# Designing a minibinder against immunity protein Imm1

The target was immunity protein Imm1 from Actinomycetes.

Target sequence: MQALSSGEDVMWTAGGAWRADGEDLADGEVDAWLGGISAALNDCGVELHLATVTGPFDEDSAGYALAVNGTPRYLYMYAADEPKVPATEDPWMECSIAPAAEVNRLLEVAGSSRRLALFWPGGNDGFSVLGEESVLRRAGERGLTSGSWDCVIP

Starting binder sequence: SKEEIIKELEDMLKSSKSYSEEEIKEILKLAKKKYKNGKISENDHKYDAIAIILKYLEKEEKEEQ

Predicted starting complex, target first:
């Protein structure tokens, strides 16, 4: 009995899905999140190279910064006069949106029709899906519980 | 349990008001097929619900082409 054939019939047809809990991401888990997607992105023509520039809880850290394919960026910085207080109002959202937007830019450059969509970005129950852009946009237009903004393709 | 997951999916679809009764029936049919033949996510019923809805929408798009 071939369990793999049976599993493929009911398995996700997108490249997969990965948790994207906004609090966890803002606490330094963006590297692990994108790293978990890396094999699926490679299948779409994107070779992902990640480096943590500074973790949010590193000693003397100015915030949380990550390099994606050699381009370093702060996901957020701490306020100049308030140590360990983010300067932005929504670091949970920013740590979801900005990395996914960069992944989507890389997918577009690679010529892929697939995109990384975010469901409930910035929330504790957020997750991401790699799938065909047209299907993901249908999901966003239909909504799930609160309307068209439950699914974002950054 | 899988019965609880299917009930949650049905409730989500009805409350969204974006899916007709026939569409809900079709989505629930896909959900029952998934759980008859496959795996339940141990950690997130919402993940399973979204996966099933996306599978339905993908099927719908292919039928339009």
């Amino acid at each position: 009995m071939q369990a793999l054939s049976s599993g493929e019939d009911v398995m996700w047809t997108a490249g997969g899905a990965w948790r994207a809990d906004g609090e966890d991401l803002a606490d330094g888990e963006v590297d692990a999140w994108l790293g978990g997607i890396s094999a699926a992105l490679n299948d779409c023509g994107v070779e992902l190279h990640l480096a943590t520039v500074t973790g949010p809880f590193d000693e003397d850290s100015a915030g949380y910064a990550l390099a994606v394919n050699g381009t370093p960026r702060y996901l957020y910085m701490y306020a100049a006069d308030e140590p360990k207080v983010p300067a932005t109002e929504d670091p949970w959202m920013e740590c979801s949106i900005a990395p996914a937007a960069e992944v989507n830019r890389l997918l577009e450059v690679a010529g892929s029709s697939r995109r990384l969509a975010l469901f409930w970005p910035g929330g504790n129950d957020g997750f991401s899906v790699l799938g065909e852009e047209s299907v993901l946009r249908r999901a966003g237009e239909r909504g799930l519980t609160s309307g068209s903004w439950d699914c974002v393709i950054p | 349990s899988k019965e609880e997951i299917i009930k949650e999916l049905e409730d989500m679809l009805k409350s969204s008001k974006s899916y007709s009764e026939e569409e809900i029936k079709e989505i629930l049919k896909l959900a029952k097929k998934k759980y008859k033949n496959g795996k339940i996510s141990e950690n997130d019923h919402k993940y399973d619900a979204i996966a099933i809805i996306l599978k339905y929408l993908e099927k719908e798009e292919k039928e339009e082409q």

All structures and binding outcomes here are computed predictions, with no laboratory measurement behind them.

## Trial 1: Ala51

The first swap was Ala51 to Leu in the binder's third helix, where alanine had rested against target Trp12. Predicted affinity increased, and this became the working design. The binder shifted, bringing Leu51 against target Ala17 instead and binder Tyr47 against target Arg19. A larger nonpolar side chain probably filled this hydrophobic patch more fully.

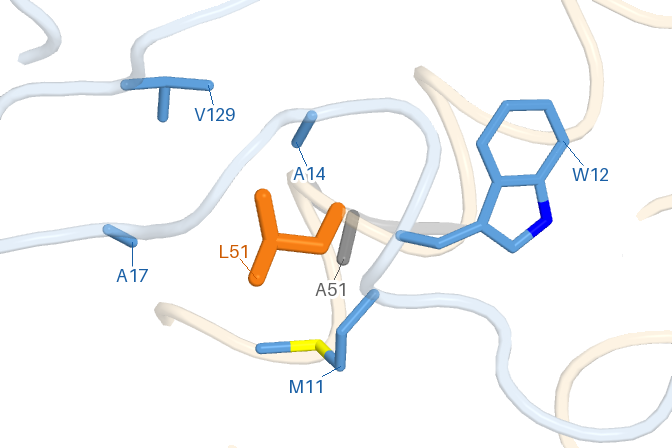
Ala51 to Leu, with the old side chain gray, the new one orange and target residues, including Trp12, Ala17 and Val129, blue. These views use one predicted model apiece and draw its polar contacts as dashes; some don't hold up in repeat predictions, and the text doesn't count them.

## Trial 2: Ser16, Tyr47 and Glu61

This trial combined Ser16 to Ala, Tyr47 to Met and Glu61 to Ile. Ser16, in the first helix, had no lasting partner. In the third, Tyr47 hydrogen-bonded to target Arg19 and touched Phe127, while Glu61 hydrogen-bonded to target Ser134 and touched Arg138.

The variant outperformed the working design in silico and replaced it. Ala16 met target Leu144, Met47 lay against target Leu4 and Phe127, and Ile61 covered target Ser134, Val135 and Arg138. Added nonpolar contact may have outweighed the lost hydrogen bonds, though no single swap could be credited.

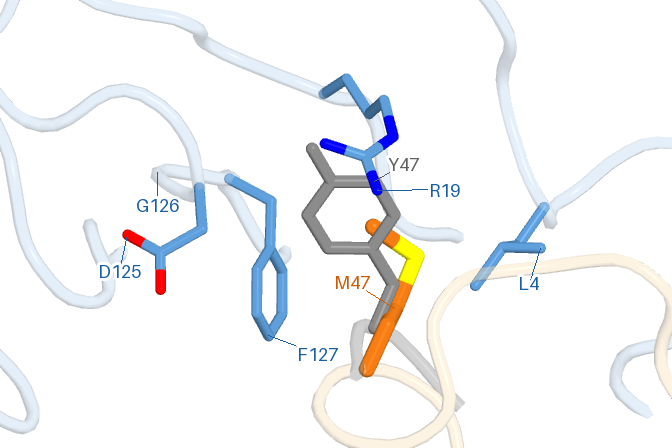
Tyr47 to Met, with target Leu4, Arg19 and Phe127.

## Trial 3: Ser15, Lys34 and Ile61

Next came Ser15 to Asp, Lys34 to Pro and Ile61 to Phe. Ser15 grazed target Thr145 and Ser146, Lys34 had no regular partner, and Ile61 touched target Ser134, Val135 and Arg138.

The modelled interaction became much weaker, and the swaps were dropped. Asp15 and Pro34 held no contacts, Phe61 lost target Arg138, and the binder moved, breaking its Lys46 salt bridge to target Asp125. Proline, which lacks a backbone amide hydrogen, may have disrupted the second helix, but its effect was not isolated.

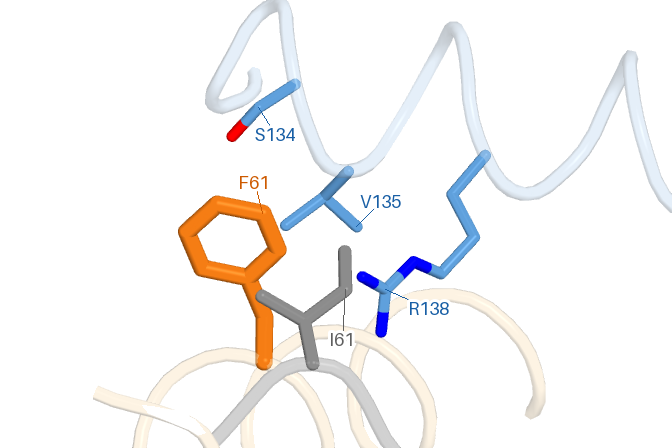
Ile61 to Phe, with target Ser134, Val135 and Arg138.

## Trial 4: Glu60

Glu60 to Leu replaced a third-helix residue that formed salt bridges with target Arg138 and Arg142. Predicted affinity was essentially unchanged, so Glu60 stayed. Leucine only brushed those arginines, suggesting that the bridges contributed little net benefit, as is common when water competes for charged groups.

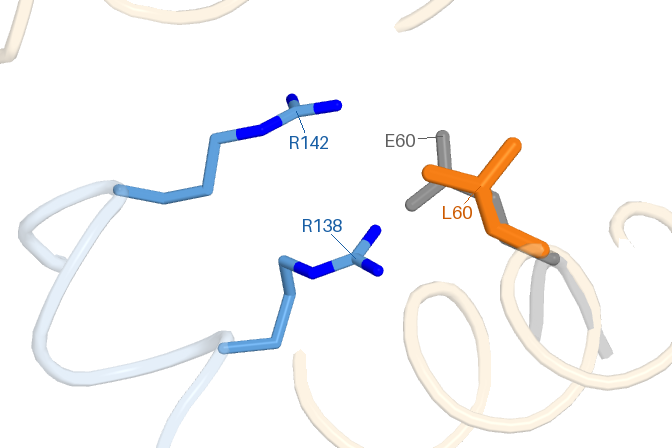
Glu60 to Leu, with target Arg138 and Arg142.

## Trial 5: Glu58

Glu58 to Asp shortened a third-helix side chain that hydrogen-bonded to target Thr13 and leaned on Val135. The variant was comparable by the score and was not kept. Aspartate retained the charge and the contact with target Val135 but lost Thr13, so that hydrogen bond appeared dispensable.

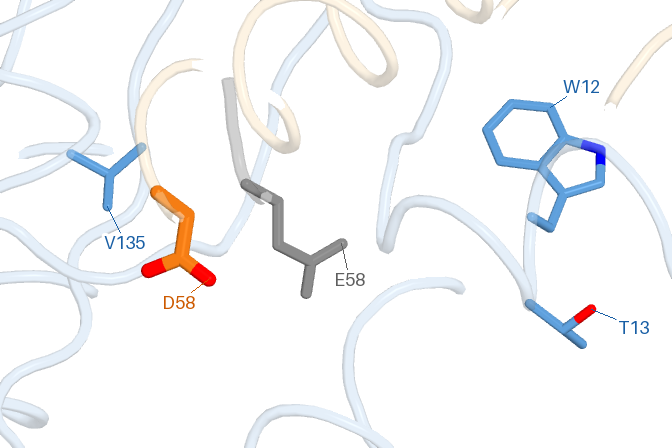
Glu58 to Asp, with target Trp12, Thr13 and Val135.

## Trial 6: Lys46

Lys46 to Asp reversed a charge early in the third helix, where lysine lay against target Trp120 and paired with Asp125. The modelled interaction held about level, and Lys46 remained. Asp46 formed a salt bridge with target Arg19, which also hydrogen-bonded to the backbone of binder Asn43. With both charges available nearby on the target, one pairing plausibly compensated for the other.

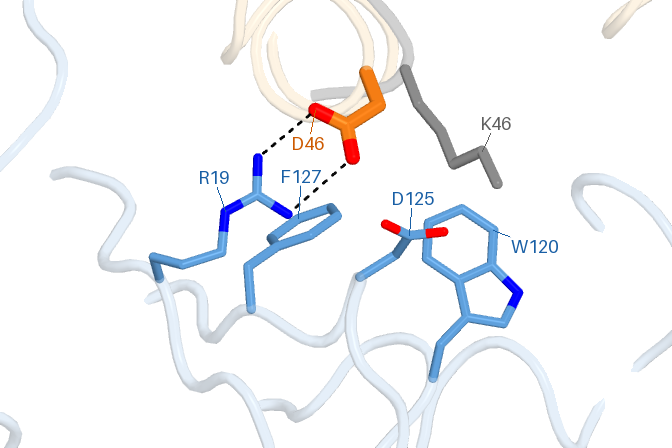
Lys46 to Asp, with target Arg19, Trp120 and Asp125.

## Trial 7: Lys62

Lys62 to Tyr altered a position late in the third helix with no persistent target contact. The two designs performed alike in silico, and the swap was set aside. Binder Leu51 gained contact with target Val129, but the tyrosine found no partner, which probably explained the indifference.

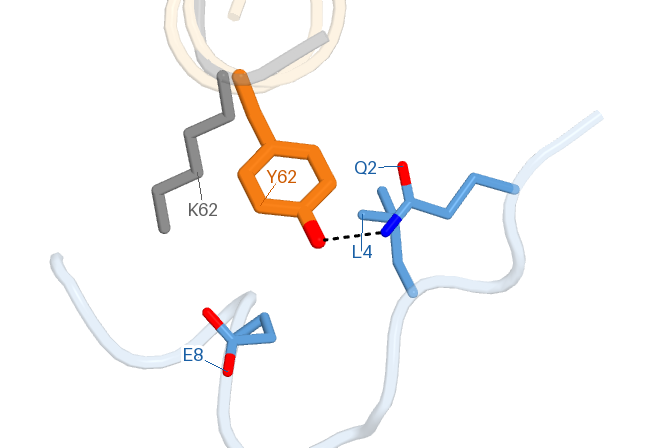
Lys62 to Tyr, with target Gln2, Leu4 and Glu8 and the old binder superimposed on the new pose.

## Trial 8: Ala16, Asp44, Ile53 and Glu58

The swaps were Ala16 to Glu, Asp44 to Arg, Ile53 to Met and Glu58 to Asp. Ala16 and Ile53 both touched target Leu144, the loop residue Asp44 formed a salt bridge with target Arg19, and Glu58 engaged target Thr13 and Val135.

Predicted affinity decreased sharply, and the working design stood. The binder could not be placed reliably, leaving no contacts to interpret. Arg44 might have repelled target Arg19, and Glu16 might have put charge against a nonpolar surface. Only Glu58 to Asp had been tested alone, with little effect.

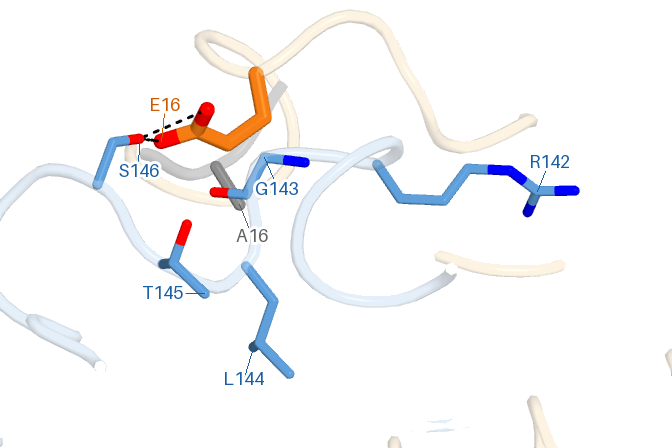
Ala16 to Glu, with target Arg142, Gly143 and Leu144.

## Trial 9: Met12, Lys17, Ser18 and Tyr19

Met12 to Ile, Lys17 to Gly, Ser18 to Gly and Tyr19 to Phe changed the first helix and the following loop. Met12 touched target Leu144, and Lys17 had no stable partner. Ser18 hydrogen-bonded with target Arg142, while Tyr19 lay against that arginine and hydrogen-bonded to the backbone of target Gly143.

The result was superior by the score and was carried forward. Gly18 made a backbone-to-backbone hydrogen bond with target Arg142, and Phe19 stayed against that residue without the Gly143 bond. Ile12 and Gly17 made only glancing contacts, while binder Leu57 also reached the arginine. Glycine's backbone freedom may have let the loop fit more comfortably, although the swaps were only tested together.

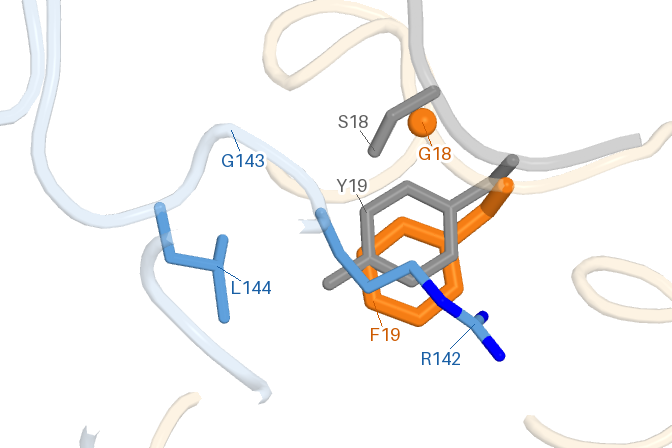
Ser18 to Gly and Tyr19 to Phe, with target Arg142, Gly143 and Leu144.

## Trial 10: Glu23

Glu23 to Trp replaced a second-helix residue that formed a salt bridge with target Arg142. The variant underperformed badly in silico and was discarded. Tryptophan only skimmed the arginine, and the binder changed position. Lost charge pairing, added bulk or both could have been responsible. The contrast with binder Glu60 suggested that partners of the same arginine need not matter equally.

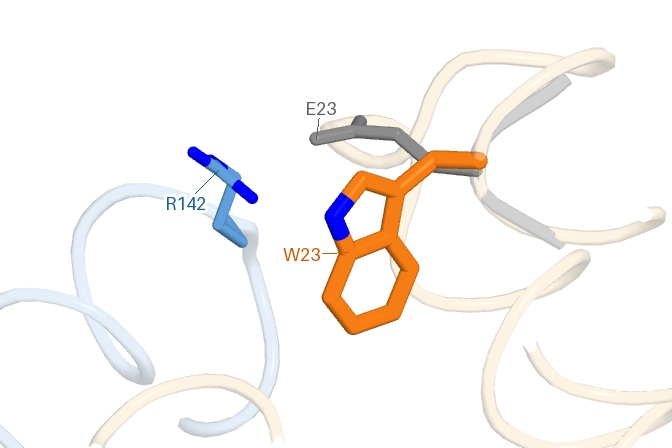
Glu23 to Trp, with target Arg142 and the old binder superimposed on the new pose.

## Trial 11: Asn43, Glu58 and Glu60

Asn43 to Phe, Glu58 to Gln and Glu60 to Phe came together. Asn43, in a loop, had no consistent contact, Glu58 touched target Val135, and Glu60 paired with target Arg138 and Arg142.

This combination was far inferior by the score and was not retained. Phe43 settled against target Arg19, Gln58 added contact with target Trp12, and Phe60 touched target Arg138 without the salt bridges. Binder Asp44 also lost its bridge to target Arg19. Since positions 58 and 60 had tolerated other swaps singly, that loss was a plausible cause, as was removing both acids at once.

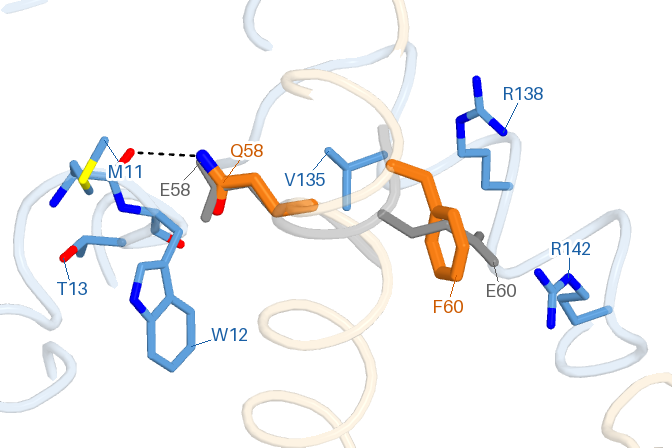
Glu58 to Gln and Glu60 to Phe, with target Trp12, Val135, Arg138 and Arg142 and the old binder superimposed on the new pose.

## Trial 12: Leu51

Leu51 to Ile changed the branching of a side chain that touched target Ala17 and Val129. Predicted affinity hardly moved, so leucine stayed. Isoleucine contacted target Trp12 instead. Taken with the original alanine, this suggested that nonpolar bulk mattered more here than exact shape.

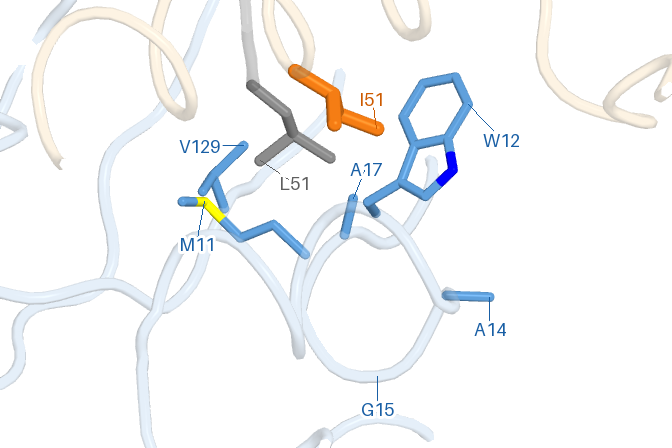
Leu51 to Ile, with target Trp12, Ala17 and Val129.

## Trial 13: Ala16, Gly17, Ser41 and Ile53

This trial joined Ala16 to Pro, Gly17 to Ile, Ser41 to Tyr and Ile53 to Ala. Ala16 sat against target Gly143 and Leu144, Gly17 grazed target Arg142, the loop residue Ser41 lacked a regular partner, and Ile53 touched target Leu144.

The modelled interaction got far weaker, and none of the swaps was kept. The binder shifted, and its Gly18 lost the backbone bond to target Arg142. Pro16 and Tyr41 had no lasting contacts, Ile17 still grazed the arginine, and Ala53 met target Trp149. Proline and isoleucine may have restricted the loop's shape, though lost packing at position 53 could also have contributed.

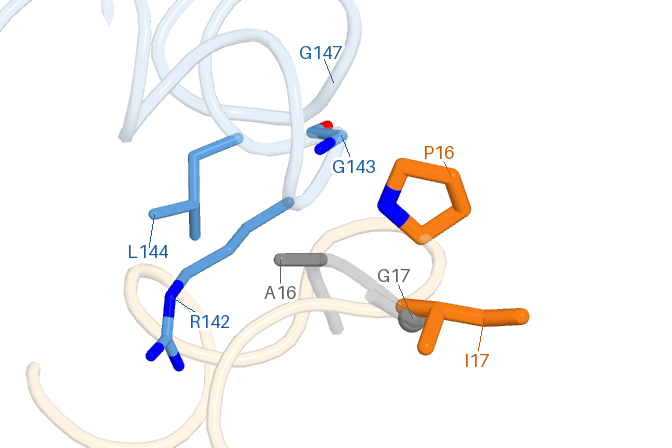
Ala16 to Pro and Gly17 to Ile, with target Arg142, Gly143 and Leu144.

## Trial 14: Asp44

Asp44 to Ala removed the carboxylate that paired with target Arg19 from the loop before the third helix. Predicted affinity decreased, and aspartate was retained. Alanine made no lasting contact. This lone swap pointed to a useful salt bridge, consistent with trials 8 and 11.

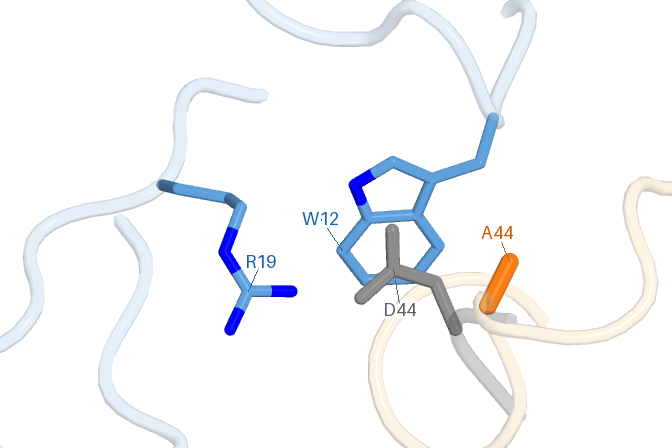
Asp44 to Ala, with target Trp12 and Arg19.

## Trial 15: Lys39

Lys39 to Glu reversed the charge of a loop residue with no persistent target partner. The variant outperformed the working design in silico and took its place. Glu39 also lacked a partner, although binder Met47 gained contact with target Arg19. The contacts did not clearly explain the improvement, which may have been indirect.

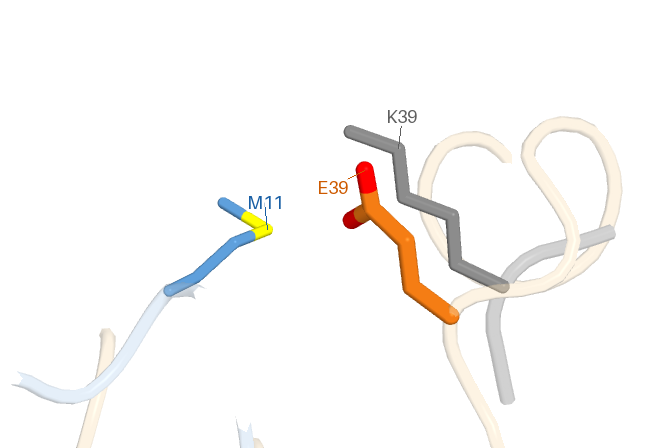
Lys39 to Glu, with target Met11.

## Trial 16: Lys55

Lys55 to Trp put a large ring at a third-helix position that lightly touched target Met11 and Trp12. The modelled interaction was about as strong as before, and lysine stayed. Tryptophan merely brushed target Met11, apparently burying too little surface to help.

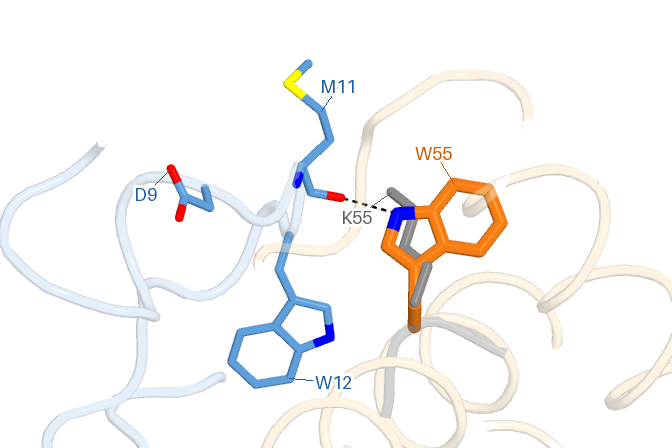
Lys55 to Trp, with target Asp9, Met11 and Trp12.

## What the predictions favored

The best design came from trial 15 and also carried the swaps of trials 1, 2 and 9. It was far superior to the start by the score, with a confidently predicted interface.

Final binder sequence: SKEEIIKELEDILKSAGGFSEEEIKEILKLAKKKYKNGEISENDHKMDAILIILKYLEKEIKEEQ

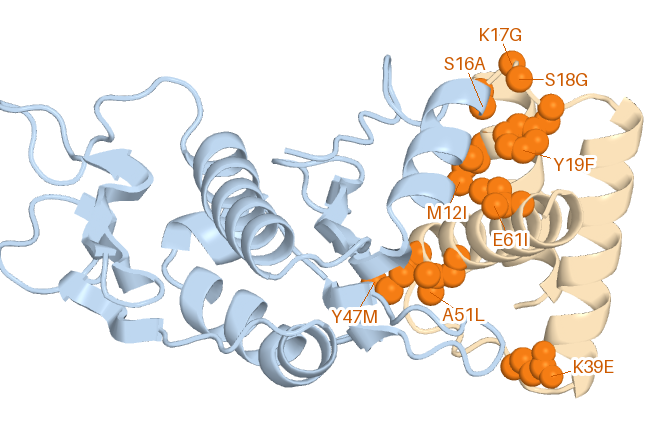
The final complex, with the target pale blue, the binder pale orange and side chains that differ from the start as orange spheres.

The predictions favored a nonpolar face on the binder's third helix. Met47 and Ile50 covered target Phe127, Leu51 and Leu54 met target Val129, Ile53 touched target Leu144, and Leu57 and Ile61 lay along the target helix bearing Arg138. Leucine or isoleucine suited position 51. Met47 and Ile61 were adopted only as part of a group, and positions 50, 54 and 57 were never varied.

Around that face, the models favored acidic binder residues at 23 and 44, facing target Arg142 and Arg19 respectively. They also favored a combination with small residues at 16 to 18 and an aromatic ring at 19, beside target Arg142, and, for unclear reasons, glutamate at 39. Binder positions 46, 55, 58, 60 and 62 each tolerated the single swap tried.

The clearest changes to avoid were tryptophan at 23 and loss of the acid at 44. Less certainly, because they came in groups, the predictions argued against prolines in the helices, charge or bulk at 16 and 17, and a bulky neighbor for binder Asp44.